The target was a bacterial DUF1844 domain-containing protein.

Target sequence: MNNNELFVTLISSLTSQAWIQLGKIKNPINDTIEKNLEAASISIDMLTMIQDKTKNNLEEYESKLLDQSLSDLKMNFVFEKNKKDVVKEEEKPEEKKKDSKKKESKKK

Starting nanobody, numbered sequentially along the chain: QVQLQESGGGLVQAGGSLRLSCTTSGFTGGLLVDSWFRQAPGEEREFVGAIRRLDGKTDYADSVKGRFTISRDNAKNTFYLQMNSLKTEDTAVYYCAAGITPFYSREDLYLYWGQGTQVTVSS

Co-folded model of the target and the binder:
Amino acid sequence: MNNNELFVTLISSLTSQAWIQLGKIKNPINDTIEKNLEAASISIDMLTMIQDKTKNNLEEYESKLLDQSLSDLKMNFVFEKNKKDVVKEEEKPEEKKKDSKKKESKKK
Amino acid sequence: QVQLQESGGGLVQAGGSLRLSCTTSGFTGGLLVDSWFRQAPGEEREFVGAIRRLDGKTDYADSVKGRFTISRDNAKNTFYLQMNSLKTEDTAVYYCAAGITPFYSREDLYLYWGQGTQVTVSS
């Protein structure tokens, strides 16, 4: 496997990790859907860092892959974050009030 | 969850043509390569061909080059295998697959598989 193939494999792996963390594809290790937006944000930041550090040093396909992957991931991260925030606002005033009081009582 | 479903299989005479379709449902972001594999009875599954989603570059097994063509319709989330000049040795169950890496012929790099569609080429 040459360095260009290794680079594409690295980007694909990080991109897949981000999609798993966005809850869009199953985690292949345990075959489950588990959303973790904080972890997804970190994965997107890593891809952004790689894009910045490789600026002007990529083949056309590699640059296109990274651009498209980041564009799609960032759009879907915002979509998933807004979706989660809306659900929290609609239910959270009632559930948050109950759950927070119960959890604090148990701790004390 | 991504699901792949083949269609268009059947019986065809040698020298004839057949077009297979693979429809993808569910979230398809991050998928980079769509491919076809086939398996004859008692044999291992073998690579037929693949298409890269980003730029449409294709690759084919030597046994089908010049006879088979892969294409993709992004609007329909569907990709195709056009099979021309069919031979009896093309008889197999054909599977579509999708993956997140650009390495076409490696079966172990594909995450999603269809159930398969039978193609039978009679003499």

Every structure described here, like every gain, loss or neutral effect, was a computational estimate rather than a measurement.

## Mutant 1: Y112F

Y112F, in the nanobody's CDR3, left predicted binding essentially unchanged. The tyrosine had only grazed target I25 and K26, and the phenylalanine still grazed I25. The hydroxyl therefore seemed to contribute little at this edge of the interface. The starting design remained the parent sequence.

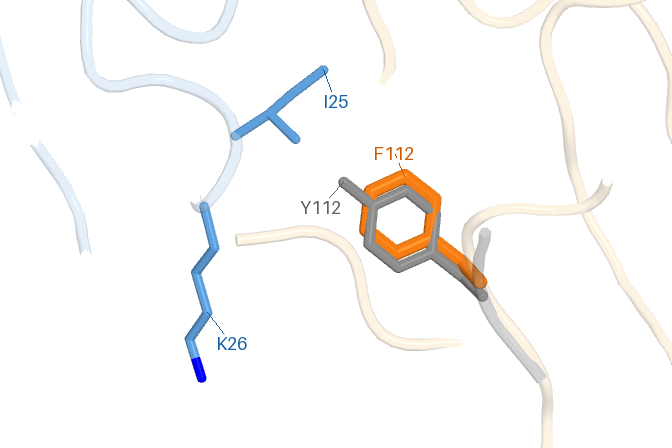
Y112F beside target I25 and K26, with the old side chain in gray, the new one in orange and target residues in blue. These views use one predicted model apiece and draw its polar contacts as dashes; the discussion ignores those that don't recur across predictions.

## Mutant 2: D55G

Predicted binding was greatly reduced by D55G in CDR2. The aspartate had rested against target Y61, and with glycine there the nanobody could not be placed reliably. Removing the side chain may have both cost that contact and loosened the loop.

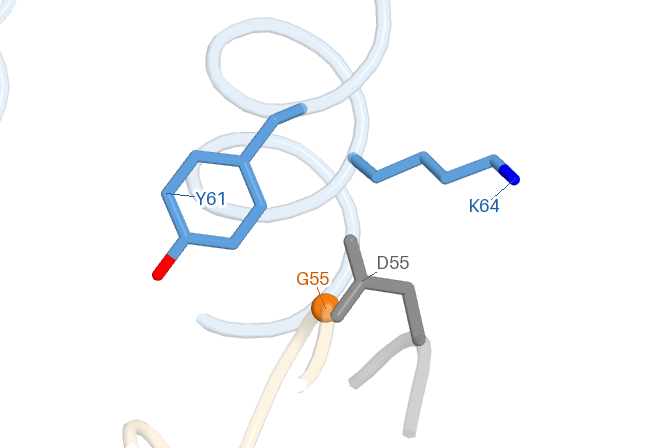
D55G, shown with target Y61 and K64.

## Mutant 3: G30V

The CDR1 mutation G30V was predicted to be tolerated, with no clear gain. Glycine had scarcely reached target W19, whereas valine settled against W19 and I25. Meanwhile, the hydrogen bond from nanobody Q1 to target K26 disappeared, perhaps offsetting the added hydrophobic contact. The parent sequence kept G30.

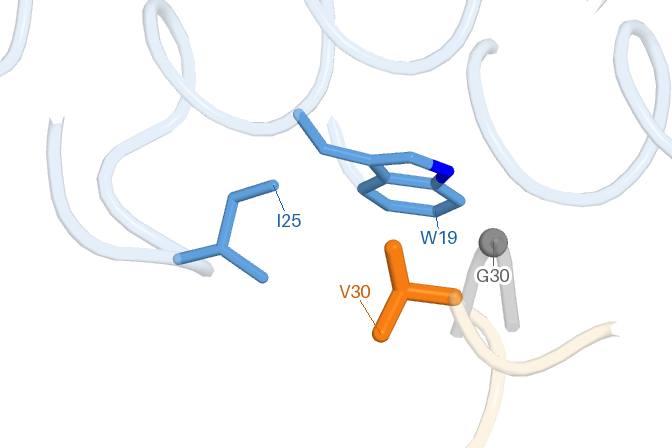
G30V next to target W19 and I25.

## Mutant 4: L54D

L54D, in CDR2, was predicted to be severely damaging. The leucine had lain against Y61, K64 and L65 on a target helix, and the mutant gave no dependable model of the complex. An aromatic ring, a lysine's aliphatic stem and a leucine make a largely nonpolar surface, probably a poor place to bury a carboxylate.

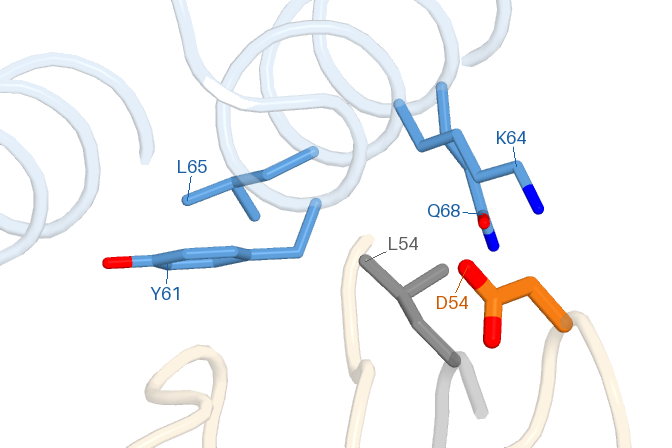
L54D among target Y61, K64, L65 and Q68.

## Mutant 5: D55T

With D55T in CDR2, predicted binding was sharply reduced. The aspartate's contact with target Y61 gave way to an uncertain binding mode. Simply having a small polar side chain was apparently insufficient, and threonine's missing charge or branched shape could have been responsible.

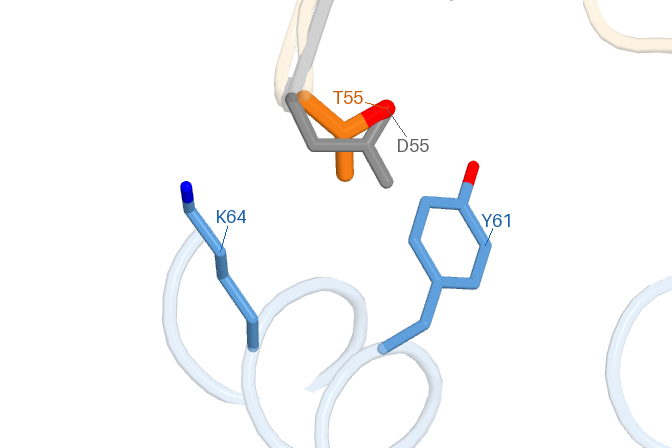
D55T overlaid on the parent's pose, with target Y61 and K64.

## Mutant 6: F27D

F27D in CDR1 left predicted binding about the same. The phenylalanine had leaned on target W19 and K24, while the aspartate found no persistent partner. Nanobody Q1 also lost its hydrogen bond and packing with target K26. The contacts did not explain why these losses cost so little, and the mutation was not kept.

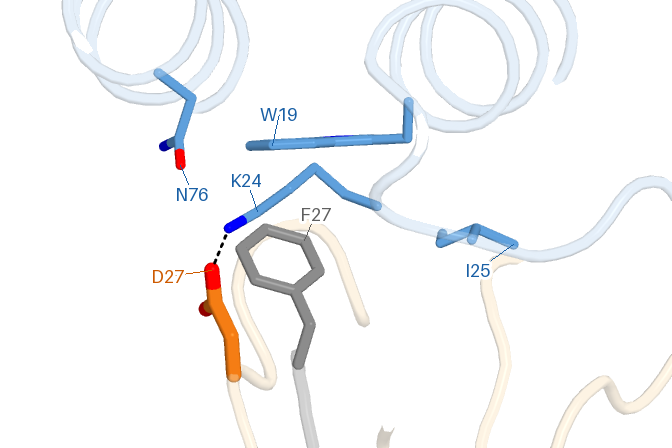
F27D in the vicinity of target W19, K24 and I25.

## Mutant 7: L54T

The CDR2 mutation L54T greatly reduced predicted binding. No trustworthy arrangement replaced the leucine's fit against target Y61, K64 and L65. Since threonine is neutral, charge alone could not account for both results at this position. More likely, aspartate and threonine were both too short and polar to cover the patch.

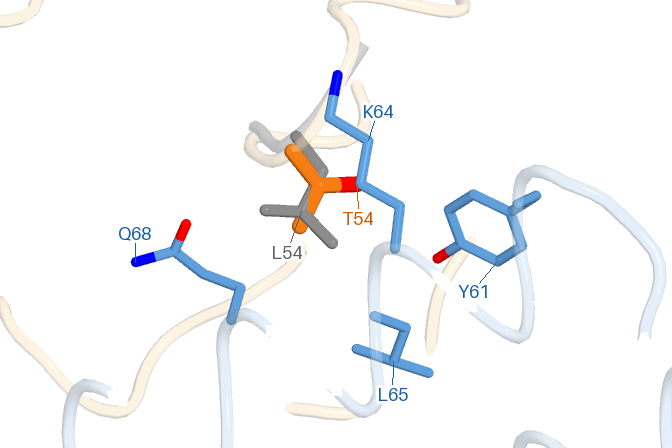
L54T with target Y61, K64, L65 and Q68.

## Mutant 8: D55Y

D55Y, also in CDR2, was predicted to be damaging, though less so than glycine or threonine. A tyrosine might in principle stack on target Y61, the aspartate's neighbor, but the modelled complex was too uncertain to support such a contact. A larger polar side chain did not appear to replace what aspartate supplied.

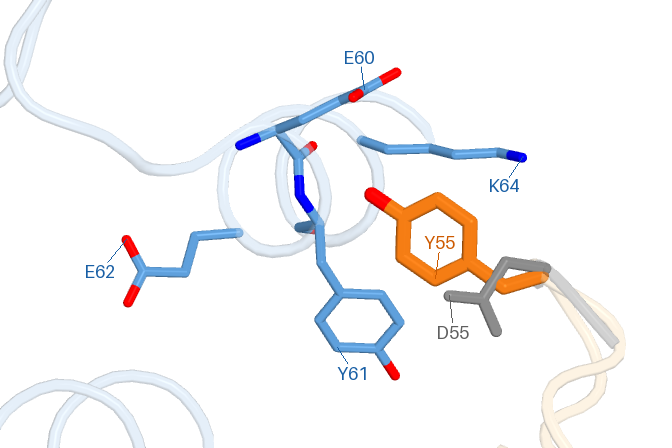
D55Y superimposed on the parent's pose, near target E60, Y61, E62 and K64.

## Mutant 9: R52A

Predicted binding was much reduced when R52A shortened this CDR2 side chain. Arginine had lain against target Y61, and the alanine mutant had no well-defined position on the target. Arginine's long stem and flat, charged tip both suit an aromatic ring, which a methyl group probably could not reach.

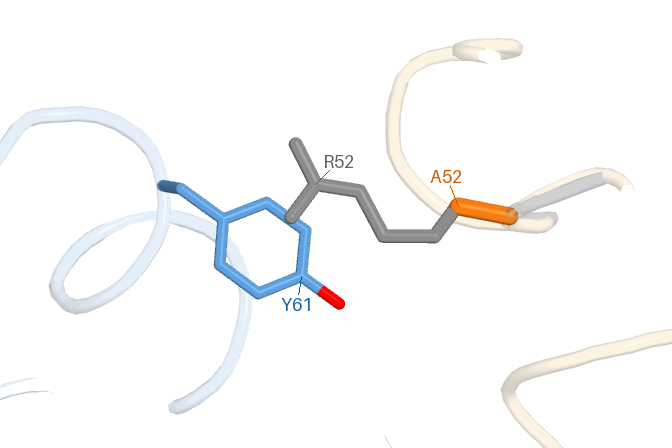
R52A laid onto the parent's pose beside target Y61.

## Mutant 10: P102F

In CDR3, P102F was predicted to be tolerated. Proline had contacted target V8, and phenylalanine extended to E5 as well. Nanobody Y112 gained packing against target K26 and a hydrogen bond to its backbone, while nanobody Q1 lost its hold on that lysine. The exchanges seemed to balance, and the parent sequence retained proline.

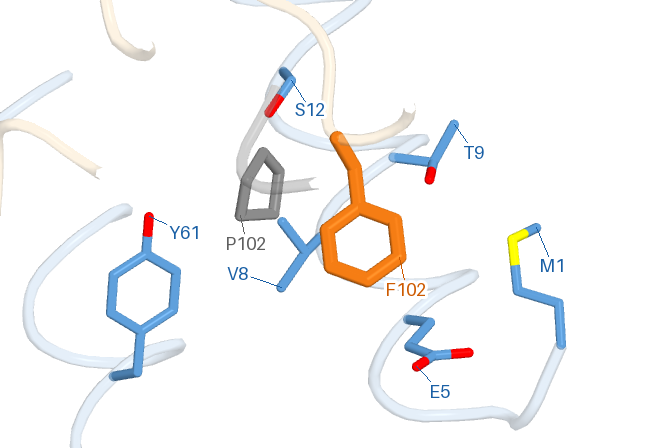
P102F with nearby target residues, including E5, V8 and Y61.

## Mutant 11: F27M

F27M in CDR1 reduced predicted binding. Where the ring had met target W19 and K24, no reliable contacts could be assigned to methionine because the docking was uncertain. Loss of aromatic packing was an incomplete explanation, since aspartate had been tolerated in the same parent sequence.

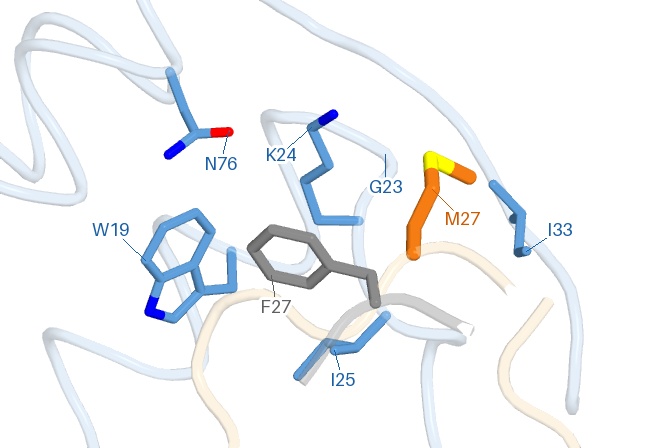
F27M and surrounding target residues, including W19, K24 and I25.

## Mutant 12: I100H

Predicted binding was improved by I100H in CDR3. The backbone hydrogen bond to target S12 persisted, while side-chain packing shifted from target S16 to I25. Nanobody P102 also gained contact with target Y61, although the hydrogen bond from nanobody Q1 to target K26 was lost. Histidine may have seated the loop more favorably across the site. I100H entered the parent sequence.

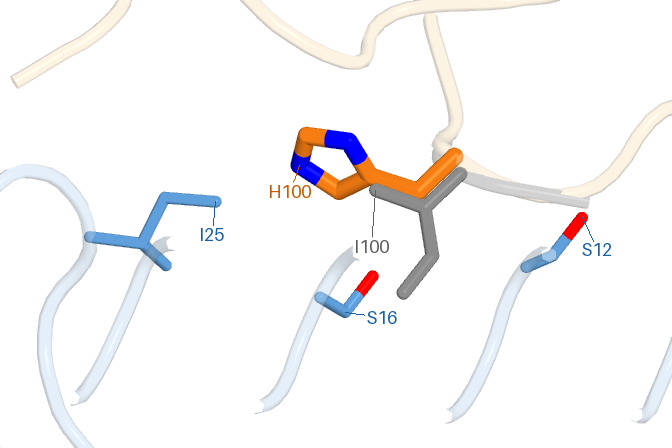
I100H alongside target S12, S16 and I25.

## Mutant 13: F27D with H100 present

In the new parent sequence, the CDR1 mutation F27D was predicted to be damaging. Aspartate stayed against target K24 and formed a salt bridge with it, but gave up W19, and nanobody P102 came away from target Y61. The ion pair apparently did not repay the lost packing. Because F27D had earlier been neutral, its cost seemed to depend on the rest of the interface.

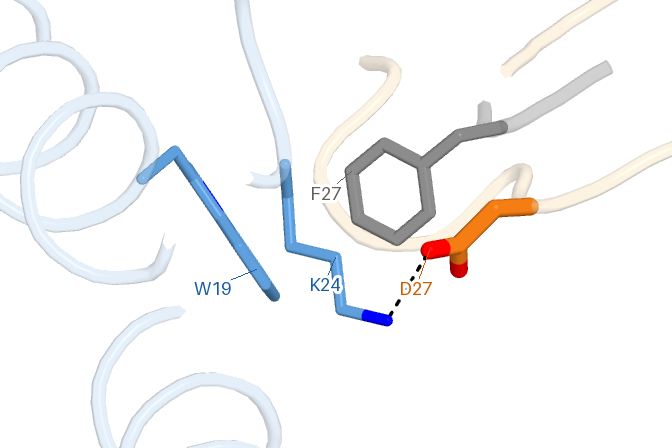
F27D beside target W19 and K24.

## Mutant 14: R52Y

R52Y in CDR2 strongly reduced predicted binding. With arginine no longer against target Y61, the nanobody had no convincing placement. Tyrosine offers bulk and a flat surface, so the result suggested that arginine's charge or flexible reach mattered more than size alone.

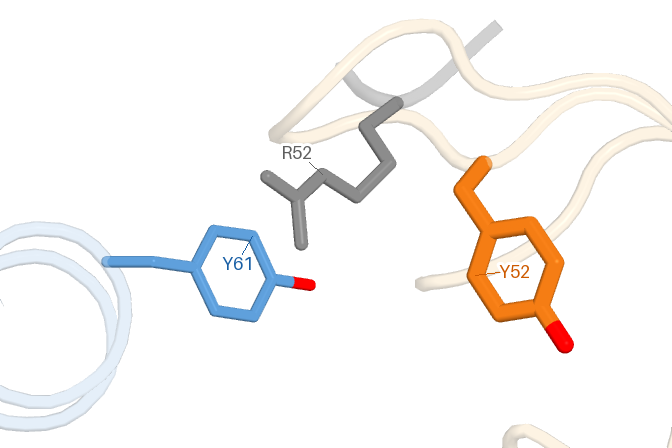
R52Y next to target Y61.

## Mutant 15: R52S

R52S, at the same CDR2 position, was predicted to be highly damaging. The arginine contact with target Y61 was removed, and the complex was again poorly defined. Alanine, tyrosine and serine all lack a long cationic side chain, which fitted a cation–π role for arginine without establishing one.

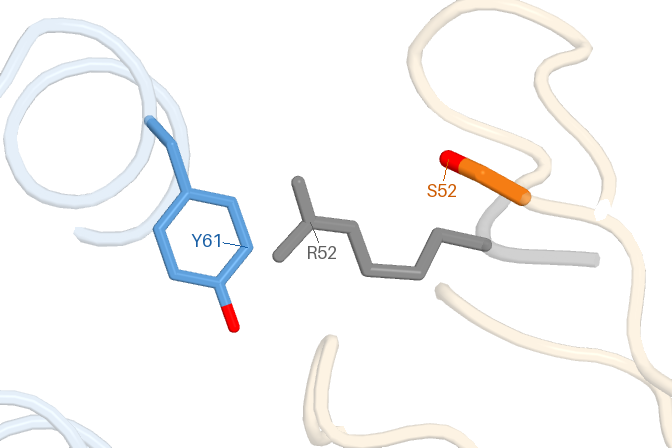
R52S, drawn with target Y61.

## Mutant 16: L111D

The CDR3 mutation L111D was predicted to be advantageous. Neither leucine nor aspartate made lasting contact with the target, so the contacts offered no explanation. An indirect effect on the loop's conformation or on overall charge was possible. L111D joined I100H in the parent sequence.

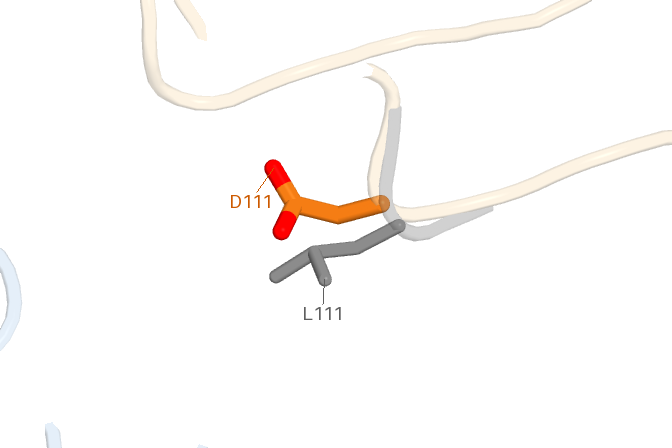
L111D, with no target residue near enough to be drawn.

## Mutant 17: D55F

With D55F in CDR2, predicted binding was greatly reduced. Phenylalanine touched target E60 and K64 in addition to the aspartate's partner Y61, but neighboring nanobody L54 lost its contact with target Q68. A broader footprint thus brought no benefit. As every replacement tried had fared worse, aspartate may have supported the loop's shape or complemented nearby positive charge.

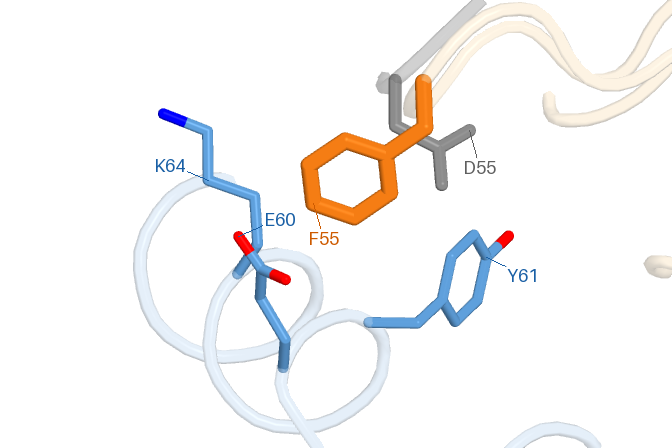
D55F with target E60, Y61 and K64.

## Mutant 18: F103L

F103L in CDR3 improved predicted binding. Leucine kept the contacts that phenylalanine made with target M1 and E5 in the parent sequence, and nanobody T101 now rested against target T9. The smaller hydrophobic side chain may have let the loop settle closer to that helix. F103L was carried forward.

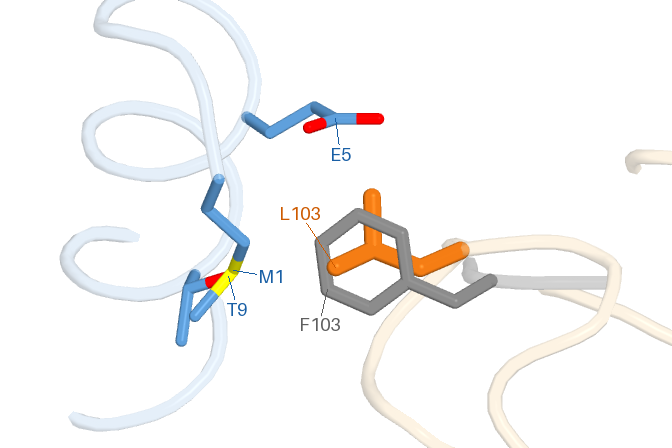
F103L near target M1, E5 and T9.

## Mutant 19: H100F

H100F, in CDR3, was predicted to be very damaging. Phenylalanine preserved both the backbone hydrogen bond to target S12 and the contact with I25, yet nanobody P102 lost target Y61. The larger, nonpolar ring may have shifted the loop, although so modest a change in contacts did not fully explain so large a drop. Histidine was retained.

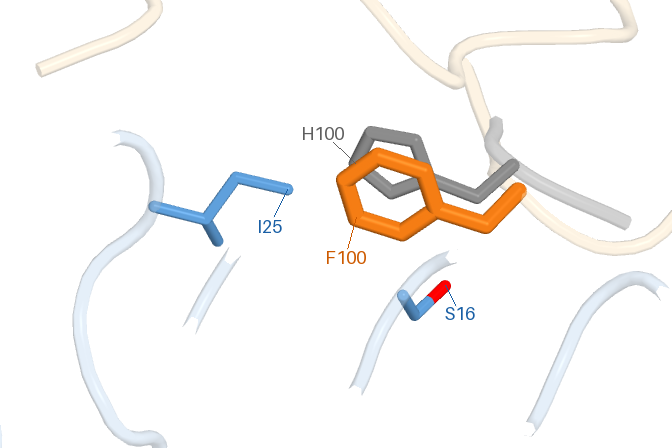
H100F beside target S16 and I25.

## The final design

The best design combined I100H, L111D and F103L, all in CDR3. Its predicted binding was greatly improved over the start, and its interface was modelled with confidence.

Final sequence: QVQLQESGGGLVQAGGSLRLSCTTSGFTGGLLVDSWFRQAPGEEREFVGAIRRLDGKTDYADSVKGRFTISRDNAKNTFYLQMNSLKTEDTAVYYCAAGHTPLYSREDLYDYWGQGTQVTVSS

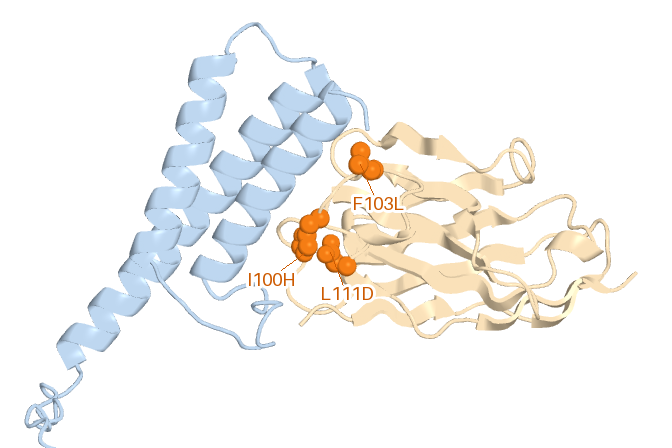
The whole final complex, with the target in pale blue, the nanobody in pale orange and the side chains that differ from the start as orange spheres.

## What the target wanted

The predictions favored keeping nanobody R52, L54 and D55 together around target Y61. That meant a long cationic side chain at 52, aspartate at 55, and a hydrophobic leucine at 54, which in the final model covered target Y61, K64, L65 and Q68 and made a backbone hydrogen bond to K64. Every CDR2 mutation tried reduced predicted binding, whether it trimmed a side chain, added polarity or introduced a ring.

In CDR3, the models preferred histidine at 100, with its backbone bonded to target S12 and its ring against I25, and leucine at 103 against target M1 and E5. Between them, nanobody T101 met target T9, and P102 bridged target V8 and Y61. Aspartate was favored over leucine at 111 despite having no steady partner. In CDR1, phenylalanine remained the safest choice at 27, against target W19 and K24, while positions 30, 102 and 112 each tolerated the one mutation tried in the starting design.

Besides changes to the CDR2 cluster, the predictions argued against phenylalanine at 100, against methionine at 27, and against aspartate at 27 once H100 was present. Extra contacts or a new salt bridge were not enough to improve predicted binding when neighboring packing was lost.